# Side-chain replacements in a nanobody directed at an archaeal S49 family peptidase

A protein surface that mixes charged and nonpolar groups poses a chemical problem: a binder must cover the nonpolar parts without stripping water from charges that it cannot pair. The site considered here, on an S49 family peptidase from Archaea, was such a surface, largely helical, with glutamate, aspartate and arginine lying among methionine, valine, alanine and cysteine. All structures were computed, and calculation rather than measurement decided whether a replacement strengthened binding, weakened it or left it unchanged.

Target sequence: MTPRERELMTGMGNCYASCHEDFEHTVEMVGDARGLSIDQVKSMLEDIRGKYGKDLDYQKLRGRLPKDFPL

Starting nanobody (VHH) sequence: EVQLVESGGGVVQPGGSLRLSCAASGFTVSIAGNYWYRQAAGIERELIASIYRNGSTKYVDSVKGRFTISRDNSENTMYLQMNSLRAEDTGLYYCAALEVNEDEGYNLVMYWGQGTLVTVSS

This is the structural model for those sequences.
Amino acid sequence: MTPRERELMTGMGNCYASCHEDFEHTVEMVGDARGLSIDQVKSMLEDIRGKYGKDLDYQKLRGRLPKDFPL
Amino acid sequence: EVQLVESGGGVVQPGGSLRLSCAASGFTVSIAGNYWYRQAAGIERELIASIYRNGSTKYVDSVKGRFTISRDNSENTMYLQMNSLRAEDTGLYYCAALEVNEDEGYNLVMYWGQGTLVTVSS
């Protein structure tokens, strides 16, 4: 996972830990903080899952988020 | 040290108006996402209004058209204008800000105010 990809997944986890919002609001908050649109954040998250979905590093970061998040 | 201090809560009749203020120190309101939450007794805190770094706003359906979030960068303060108040709007109102620390790998931290009480009763 690249540093930029890891930053996005870490940002999702940190935002959720602080705010406990649903997926849509978490994406909006993270996107606003990074200057990215909702669609850009969602597209990046889908790409990360597609590349690394079975990797231990990804699963560790994903585990910080609710199971009902589409990740 | 980051601080958020809410004010402007009180008792108001149904149909009335209140303006809540949230004075910030230790960061600049314009570089953070800014939010209002409310909490009625016995339920979880609910996000009701957002103003993002780019100035766009968002509201939950139950307050849309009645509440307006805004900020005044010269006063480093955000506001919630509350119109057409209803009994179900009664609760503790919290301001919150999402600060970004890019030096620590995109660390996001939410800061909270102490809350200001709004009571809507006849």

Residues were numbered sequentially along each chain, not by an antibody scheme, and belong to the nanobody unless assigned to the target.

In the starting model, Y52, R53 and K58 of CDR2 met target E28, D32 and A33, while Y35 of CDR1 rested on target M29. Framework residues Y37 and L47 faced target E21, and CDR3 ran across target E7, G11, N14, C19, M29, V30 and A33. Each step modified the best design so far, called the working design, and was compared with it.

Step 1. G33L/Y35L/K58H was disfavored by the calculation and set aside. Y35 had lain against target M29, K58 had formed a salt bridge with target E28, and G33 had grazed target D32. The variant could not be placed reliably, so its contacts were unknown. Histidine, shorter than lysine and mostly neutral, would probably pair less well with the carboxylate, but the three replacements were not separated.

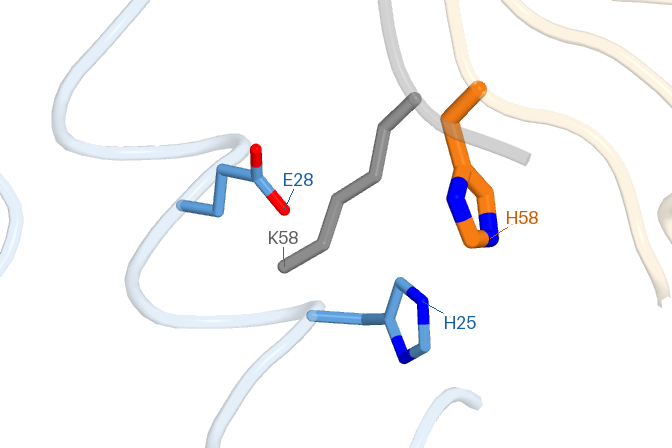
K58H near target H25 and E28, with the old side chain in gray, the new one in orange and target residues in blue. Dashes in these pictures mark polar contacts in a single prediction; only those that persist from model to model count as bonds in the text.

Step 2. L108V, in CDR3, was strongly favored and entered the working design. Leucine had rested on target G11 and V30, whereas valine lay against target A33 and R34 and made a backbone hydrogen bond to target N14. Elsewhere, Y52, L98 and N107 gained packing with target E28, C15 and T10, respectively, while V100 and Y106 lost packing and N107 lost its own bond to target N14. The shorter, β-branched side chain apparently let the loop settle differently.

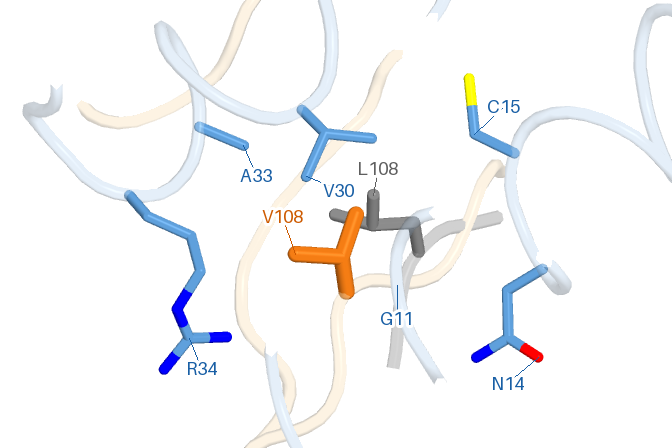
L108V among target G11, N14, C15, V30, A33 and R34.

Step 3. Y52E, in CDR2, was expected to hurt greatly and was discarded. Tyrosine had hydrogen-bonded to target E28 and lain against both that residue and target D32. No dependable complex emerged with glutamate, most plausibly because it brought a negative charge toward two carboxylates.

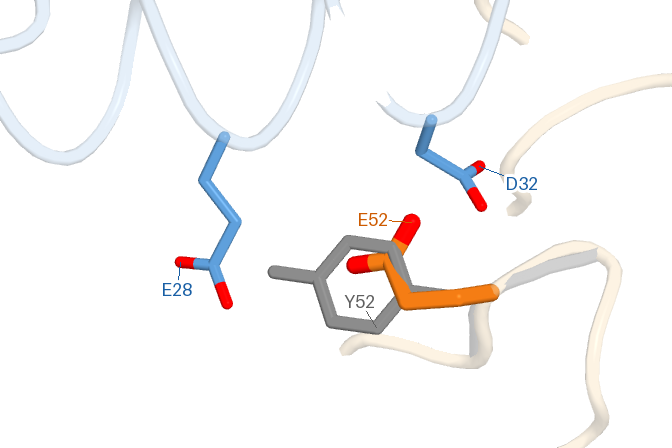
Y52E laid onto the earlier design's pose, with target E28 and D32.

Step 4. The calculation disfavored Y52K/Y106P/V108I, which was not kept. K52 formed a salt bridge with target E28, and I108 added target G11 and V30 to the contacts valine had made. Proline, however, lost the backbone hydrogen bond from position 106 to target R34, and L98 and N107 lost their packing against target C15 and T10. Proline's constrained backbone or isoleucine's extra bulk may have displaced CDR3, though neither was tested alone.

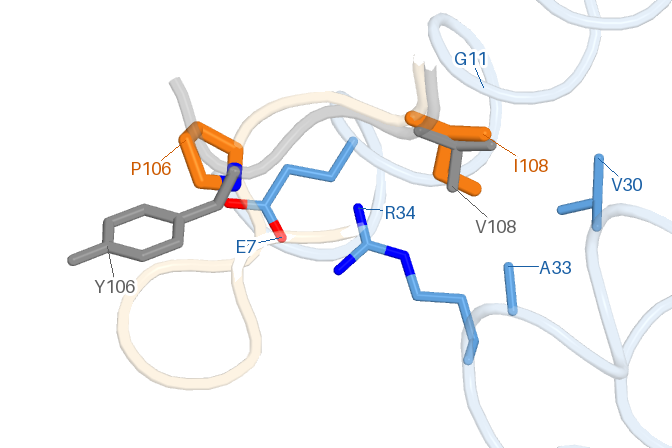
V108I and Y106P with target E7, G11, V30, A33 and R34.

Step 5. Y106G was expected to hurt, so tyrosine stayed. Glycine preserved the backbone hydrogen bond to target R34, but L98 lost its contact with target C15. Glycine allows many more backbone conformations, and the cost may have lain in ordering a looser CDR3.

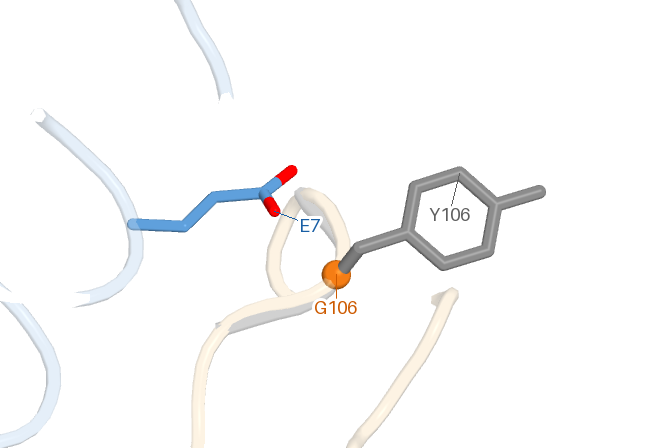
Y106G beside target E7.

Step 6. G105K was strongly disfavored and was dropped. Glycine had only brushed target E7, and lysine made little more than glancing contact with target E7 and R34. Nearby, Y106 lost its backbone bond to target R34, and V108 traded target A33 for G11 as V100 picked up the alanine. This CDR3 position may have needed glycine to shape the loop for its neighbors.

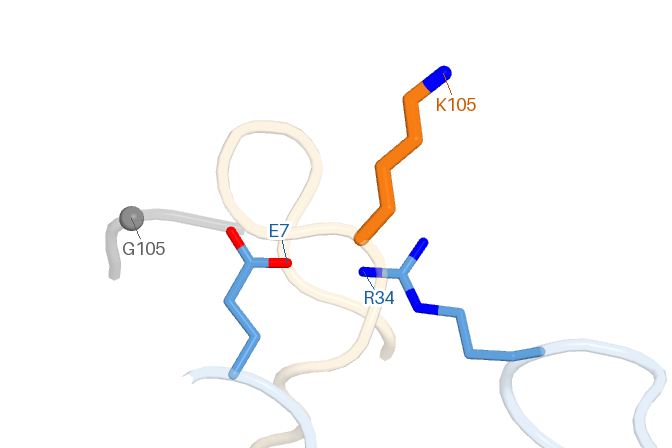
G105K with target E7 and R34, the old binder laid onto the new pose.

Step 7. N107T was expected to hurt substantially, and asparagine was retained. It had rested on target T10, whereas threonine scarcely reached target N14. Although L47 gained contact with target H25, V108 lost both its backbone bond to target N14 and its packing against target A33, and L98 left target C15. Branching close to the backbone may have distorted this stretch of CDR3.

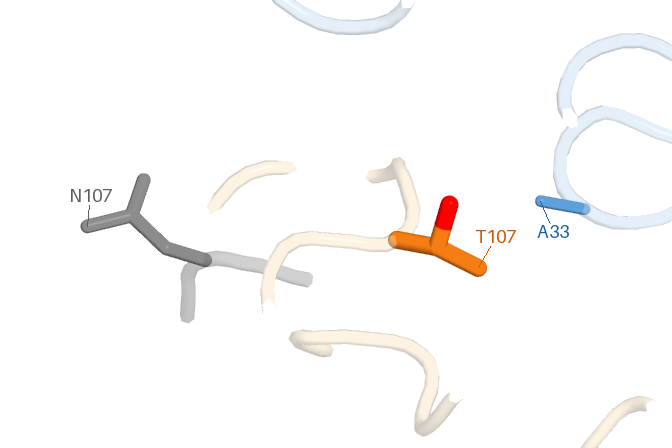
N107T with target A33, the old binder laid onto the new pose.

Step 8. E99F, also in CDR3, was expected to help greatly and was carried forward. Glutamate had made no lasting contact, phenylalanine only skimmed target A33, and L98 lost its packing against target C15, so the contacts did not explain the gain. Removing a negative charge near an acidic site, or supporting the loop with an aromatic ring, could have contributed.

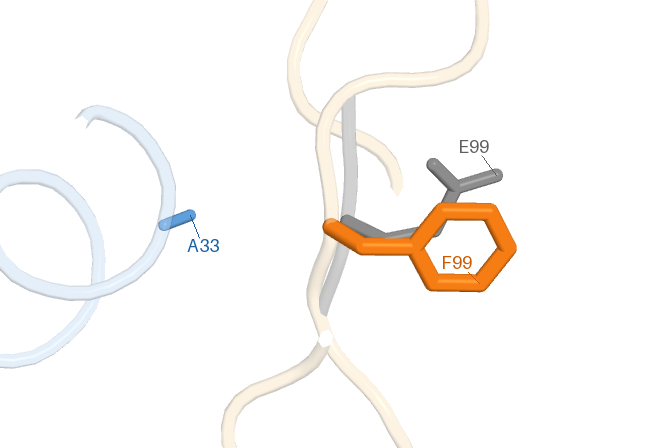
E99F near target A33.

Step 9. The calculation disfavored R53H, leaving arginine in CDR2. Arginine had lain against target D32, bonded to it through its own backbone, and made hydrogen bonds to the backbone of target D32 and A33. Histidine kept the interactions with the aspartate and added another hydrogen bond to it, but lost the bond to the alanine. Arginine's reach and positive charge were probably worth more than the added bond.

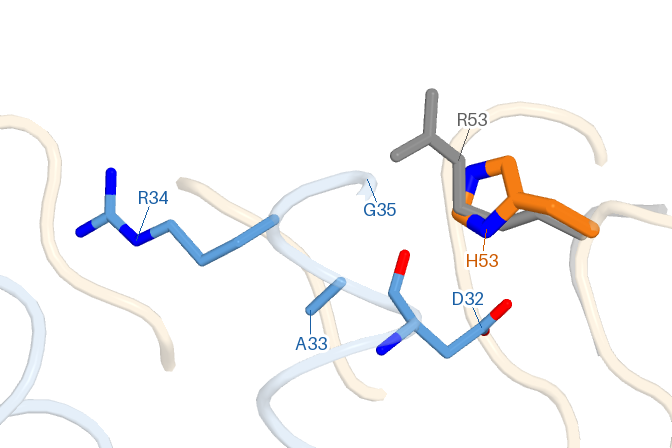
R53H with target D32, A33, R34 and G35.

Step 10. Y106N was essentially neutral in the calculation and was not adopted. Asparagine kept the backbone bond to target R34 and added a hydrogen bond to target E7. Such a bond may gain little where water competes for both partners, and the aromatic ring appeared dispensable.

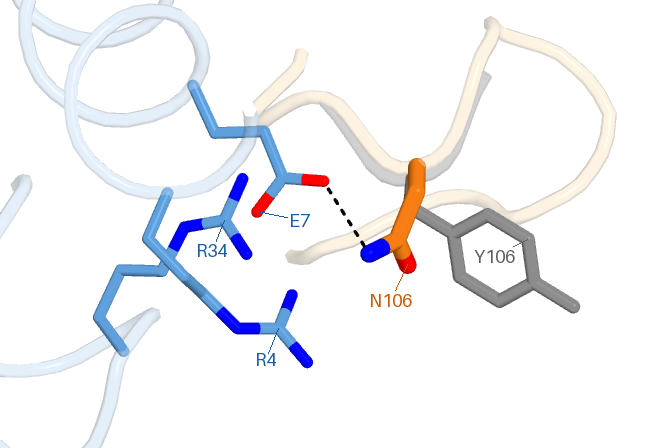
Y106N with target R4, E7 and R34.

Step 11. R53K/L98D/N107S was heavily disfavored and was abandoned. The original residues had engaged target D32 and A33 (R53), M29 and A33 (L98), and T10 (N107), but the variant had no trustworthy placement. Burying aspartate against methionine and alanine would be costly, although the other two replacements also altered positions that had proved sensitive.

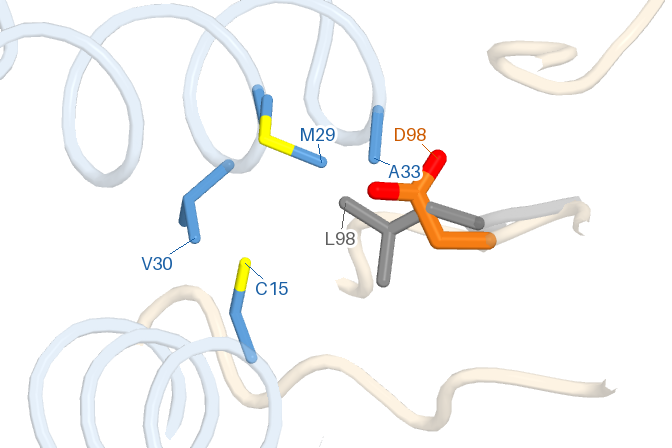
L98D laid onto the earlier design's pose, with target C15, M29, V30 and A33.

Step 12. N34L/Y52K/Y106N was favored by the calculation and became the working design. K52 still lay against target E28 and D32, with a salt bridge to the glutamate replacing tyrosine's hydrogen bond. N106 kept the backbone bond to target R34, and L98 regained target C15. Position 34, in CDR1, made no persistent target contact before or after. Charge pairing was a plausible source of the gain, but an internal effect of L34 could not be excluded, and K52 had also appeared in the disfavored combination of step 4.

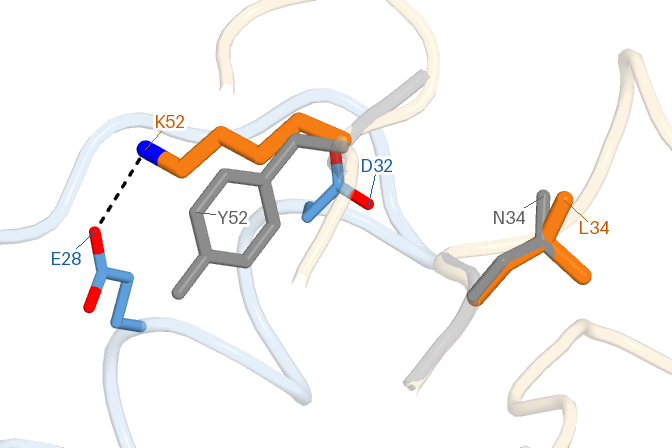
Y52K and N34L with target E28 and D32.

Step 13. L98W was expected to hurt and was not retained. Leucine had fitted against target C15, M29 and A33. Tryptophan gave up the alanine, reached target N14 and V30, and hydrogen-bonded to the backbone of target M29. Meanwhile, framework W112 lost contact with target C19, and its hydrogen bond to target S18 gave way to simple packing. The larger ring seemed to gain its contacts at a neighbor's expense.

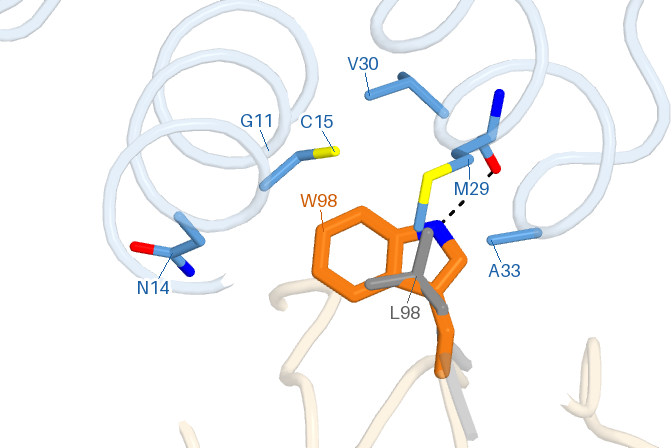
L98W among target G11, N14, C15, M29, V30 and A33.

Step 14. R53N was disfavored, and arginine again remained. Asparagine preserved the hydrogen bonds with target D32 but no longer lay against it or reached the backbone of target A33, and L98 lost target C15. As with histidine, a shorter side chain lacking a full positive charge appeared to serve this end of the target helix less well.

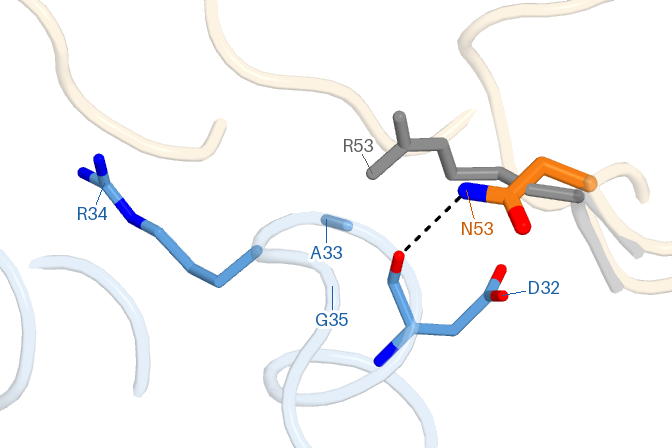
R53N with target D32, A33, R34 and G35.

Step 15. The calculation strongly disfavored G33K/K52H/N107Y, which was set aside. G33 had grazed target D32, K52 had paired with target E28, and N107 had rested on target T10. Their successors could not be positioned with confidence. A weakened charge pair and crowding by two larger side chains were both possible causes.

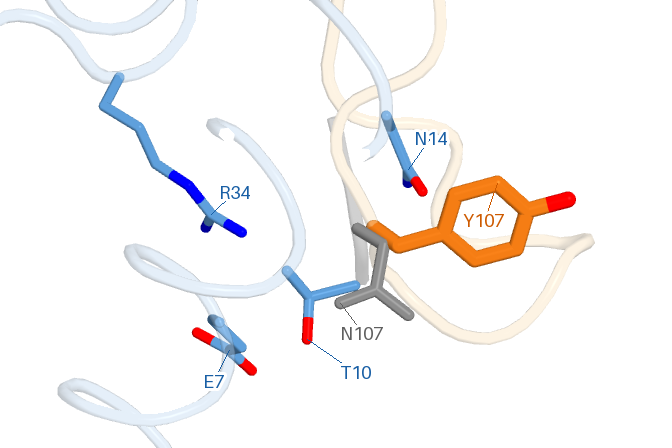
N107Y laid onto the earlier design's pose, with target E7, T10, N14 and R34.

Step 16. F99L/N106S/V109I, all in CDR3, was expected to hurt and was not kept. Positions 99 and 109 remained in marginal contact with target A33 and N14, respectively, and serine preserved the backbone bond to target R34. L98 lost target C15, but that had also happened in the favorable step 8, so the contacts offered no clear explanation.

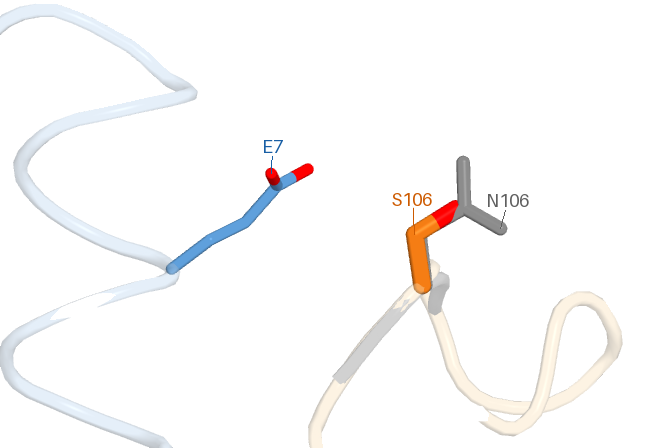
N106S beside target E7.

Step 17. M110S was expected neither to help nor to hurt, and the working design kept methionine. That CDR3 side chain had covered target S18 and C19, which serine only brushed. R45 gained a hydrogen bond to the backbone of target S18, and packing against target A33 passed from L98 to R53. These adjustments may have offset the lost nonpolar contact.

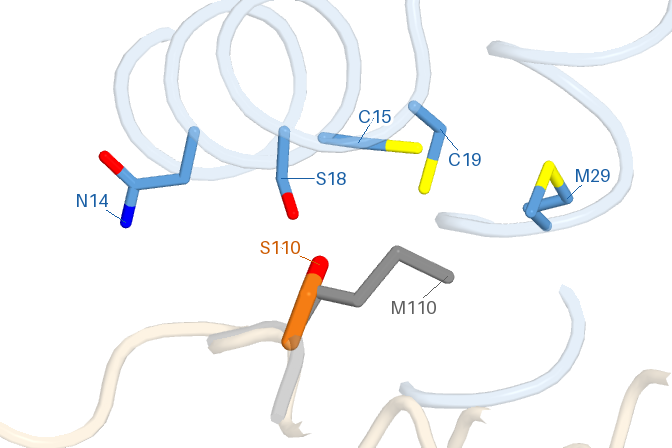
M110S with target N14, C15, S18, C19 and M29.

Step 18. A32G/G33Q/Y35Q, all in CDR1, was strongly disfavored and was dropped. A32 and G33 had lain at the fringe of target D32, with Y35 against target M29, and no reliable model of the new complex was obtained. Glutamine would offer methionine less nonpolar surface than an aromatic ring, while moving the glycine could have reshaped the loop.

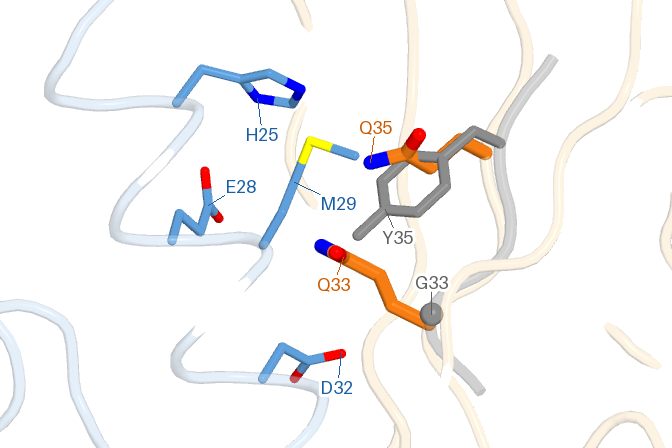
G33Q and Y35Q with target H25, E28, M29 and D32.

Step 19. A32Y/Y35I/V108S was expected to hurt severely and was not carried forward. It added bulk beside target D32, removed the ring from target M29, and put a small polar group where valine had met target A33 and R34. Any of these could have mattered, but the variant's placement was too uncertain to assign new contacts.

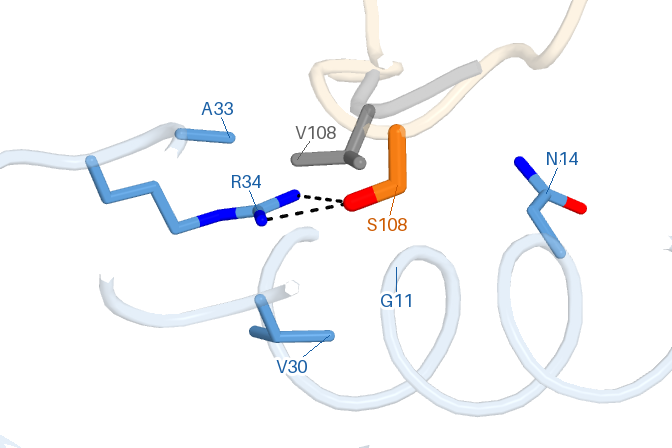
V108S with target G11, N14, V30, A33 and R34.

The best design overall was that of step 12, which carried N34L/Y52K/E99F/Y106N/L108V. The calculation strongly favored it over the start, and its interface was predicted with confidence.

Final sequence: EVQLVESGGGVVQPGGSLRLSCAASGFTVSIAGLYWYRQAAGIERELIASIKRNGSTKYVDSVKGRFTISRDNSENTMYLQMNSLRAEDTGLYYCAALFVNEDEGNNVVMYWGQGTLVTVSS

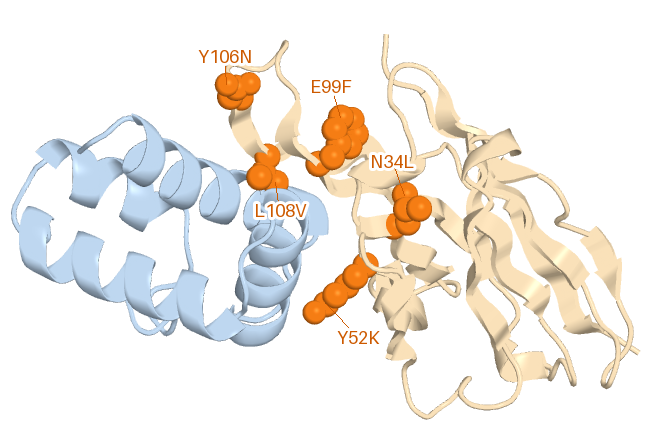
The whole final complex, with the target in pale blue, the nanobody in pale orange and side chains that differ from the start as orange spheres.

Taken together, the predictions favored positive side chains opposite target E28 and D32. Lysines at 52 and 58 paired with the glutamate, and arginine at 53 reached the backbone of target D32 and A33. Tyrosine was also workable at 52, whereas glutamate there, or histidine or asparagine at 53, was disfavored. Target M29 was covered by Y35 and L98, with leucine preferred to bulky tryptophan at 98. Every variant lacking Y35 or G33 fared worse, though each carried other replacements. Framework Y37 and L47 met target E21, and W112 met target S18 and C19, but none of these was varied.

In CDR3, the predictions favored a compact valine at 108 against target A33 and R34, asparagine at 107 against target T10, glycine at 105, and phenylalanine over glutamate at 99. Position 106 accepted tyrosine or asparagine but suffered with glycine, and 110 accepted methionine or serine. Variants that broke the backbone hydrogen bonds from 106 to target R34 or from 108 to target N14 were disfavored. The calculations thus pointed toward matching the target's charge and preserving the fit of this loop, and away from adding bulk merely to make more contacts.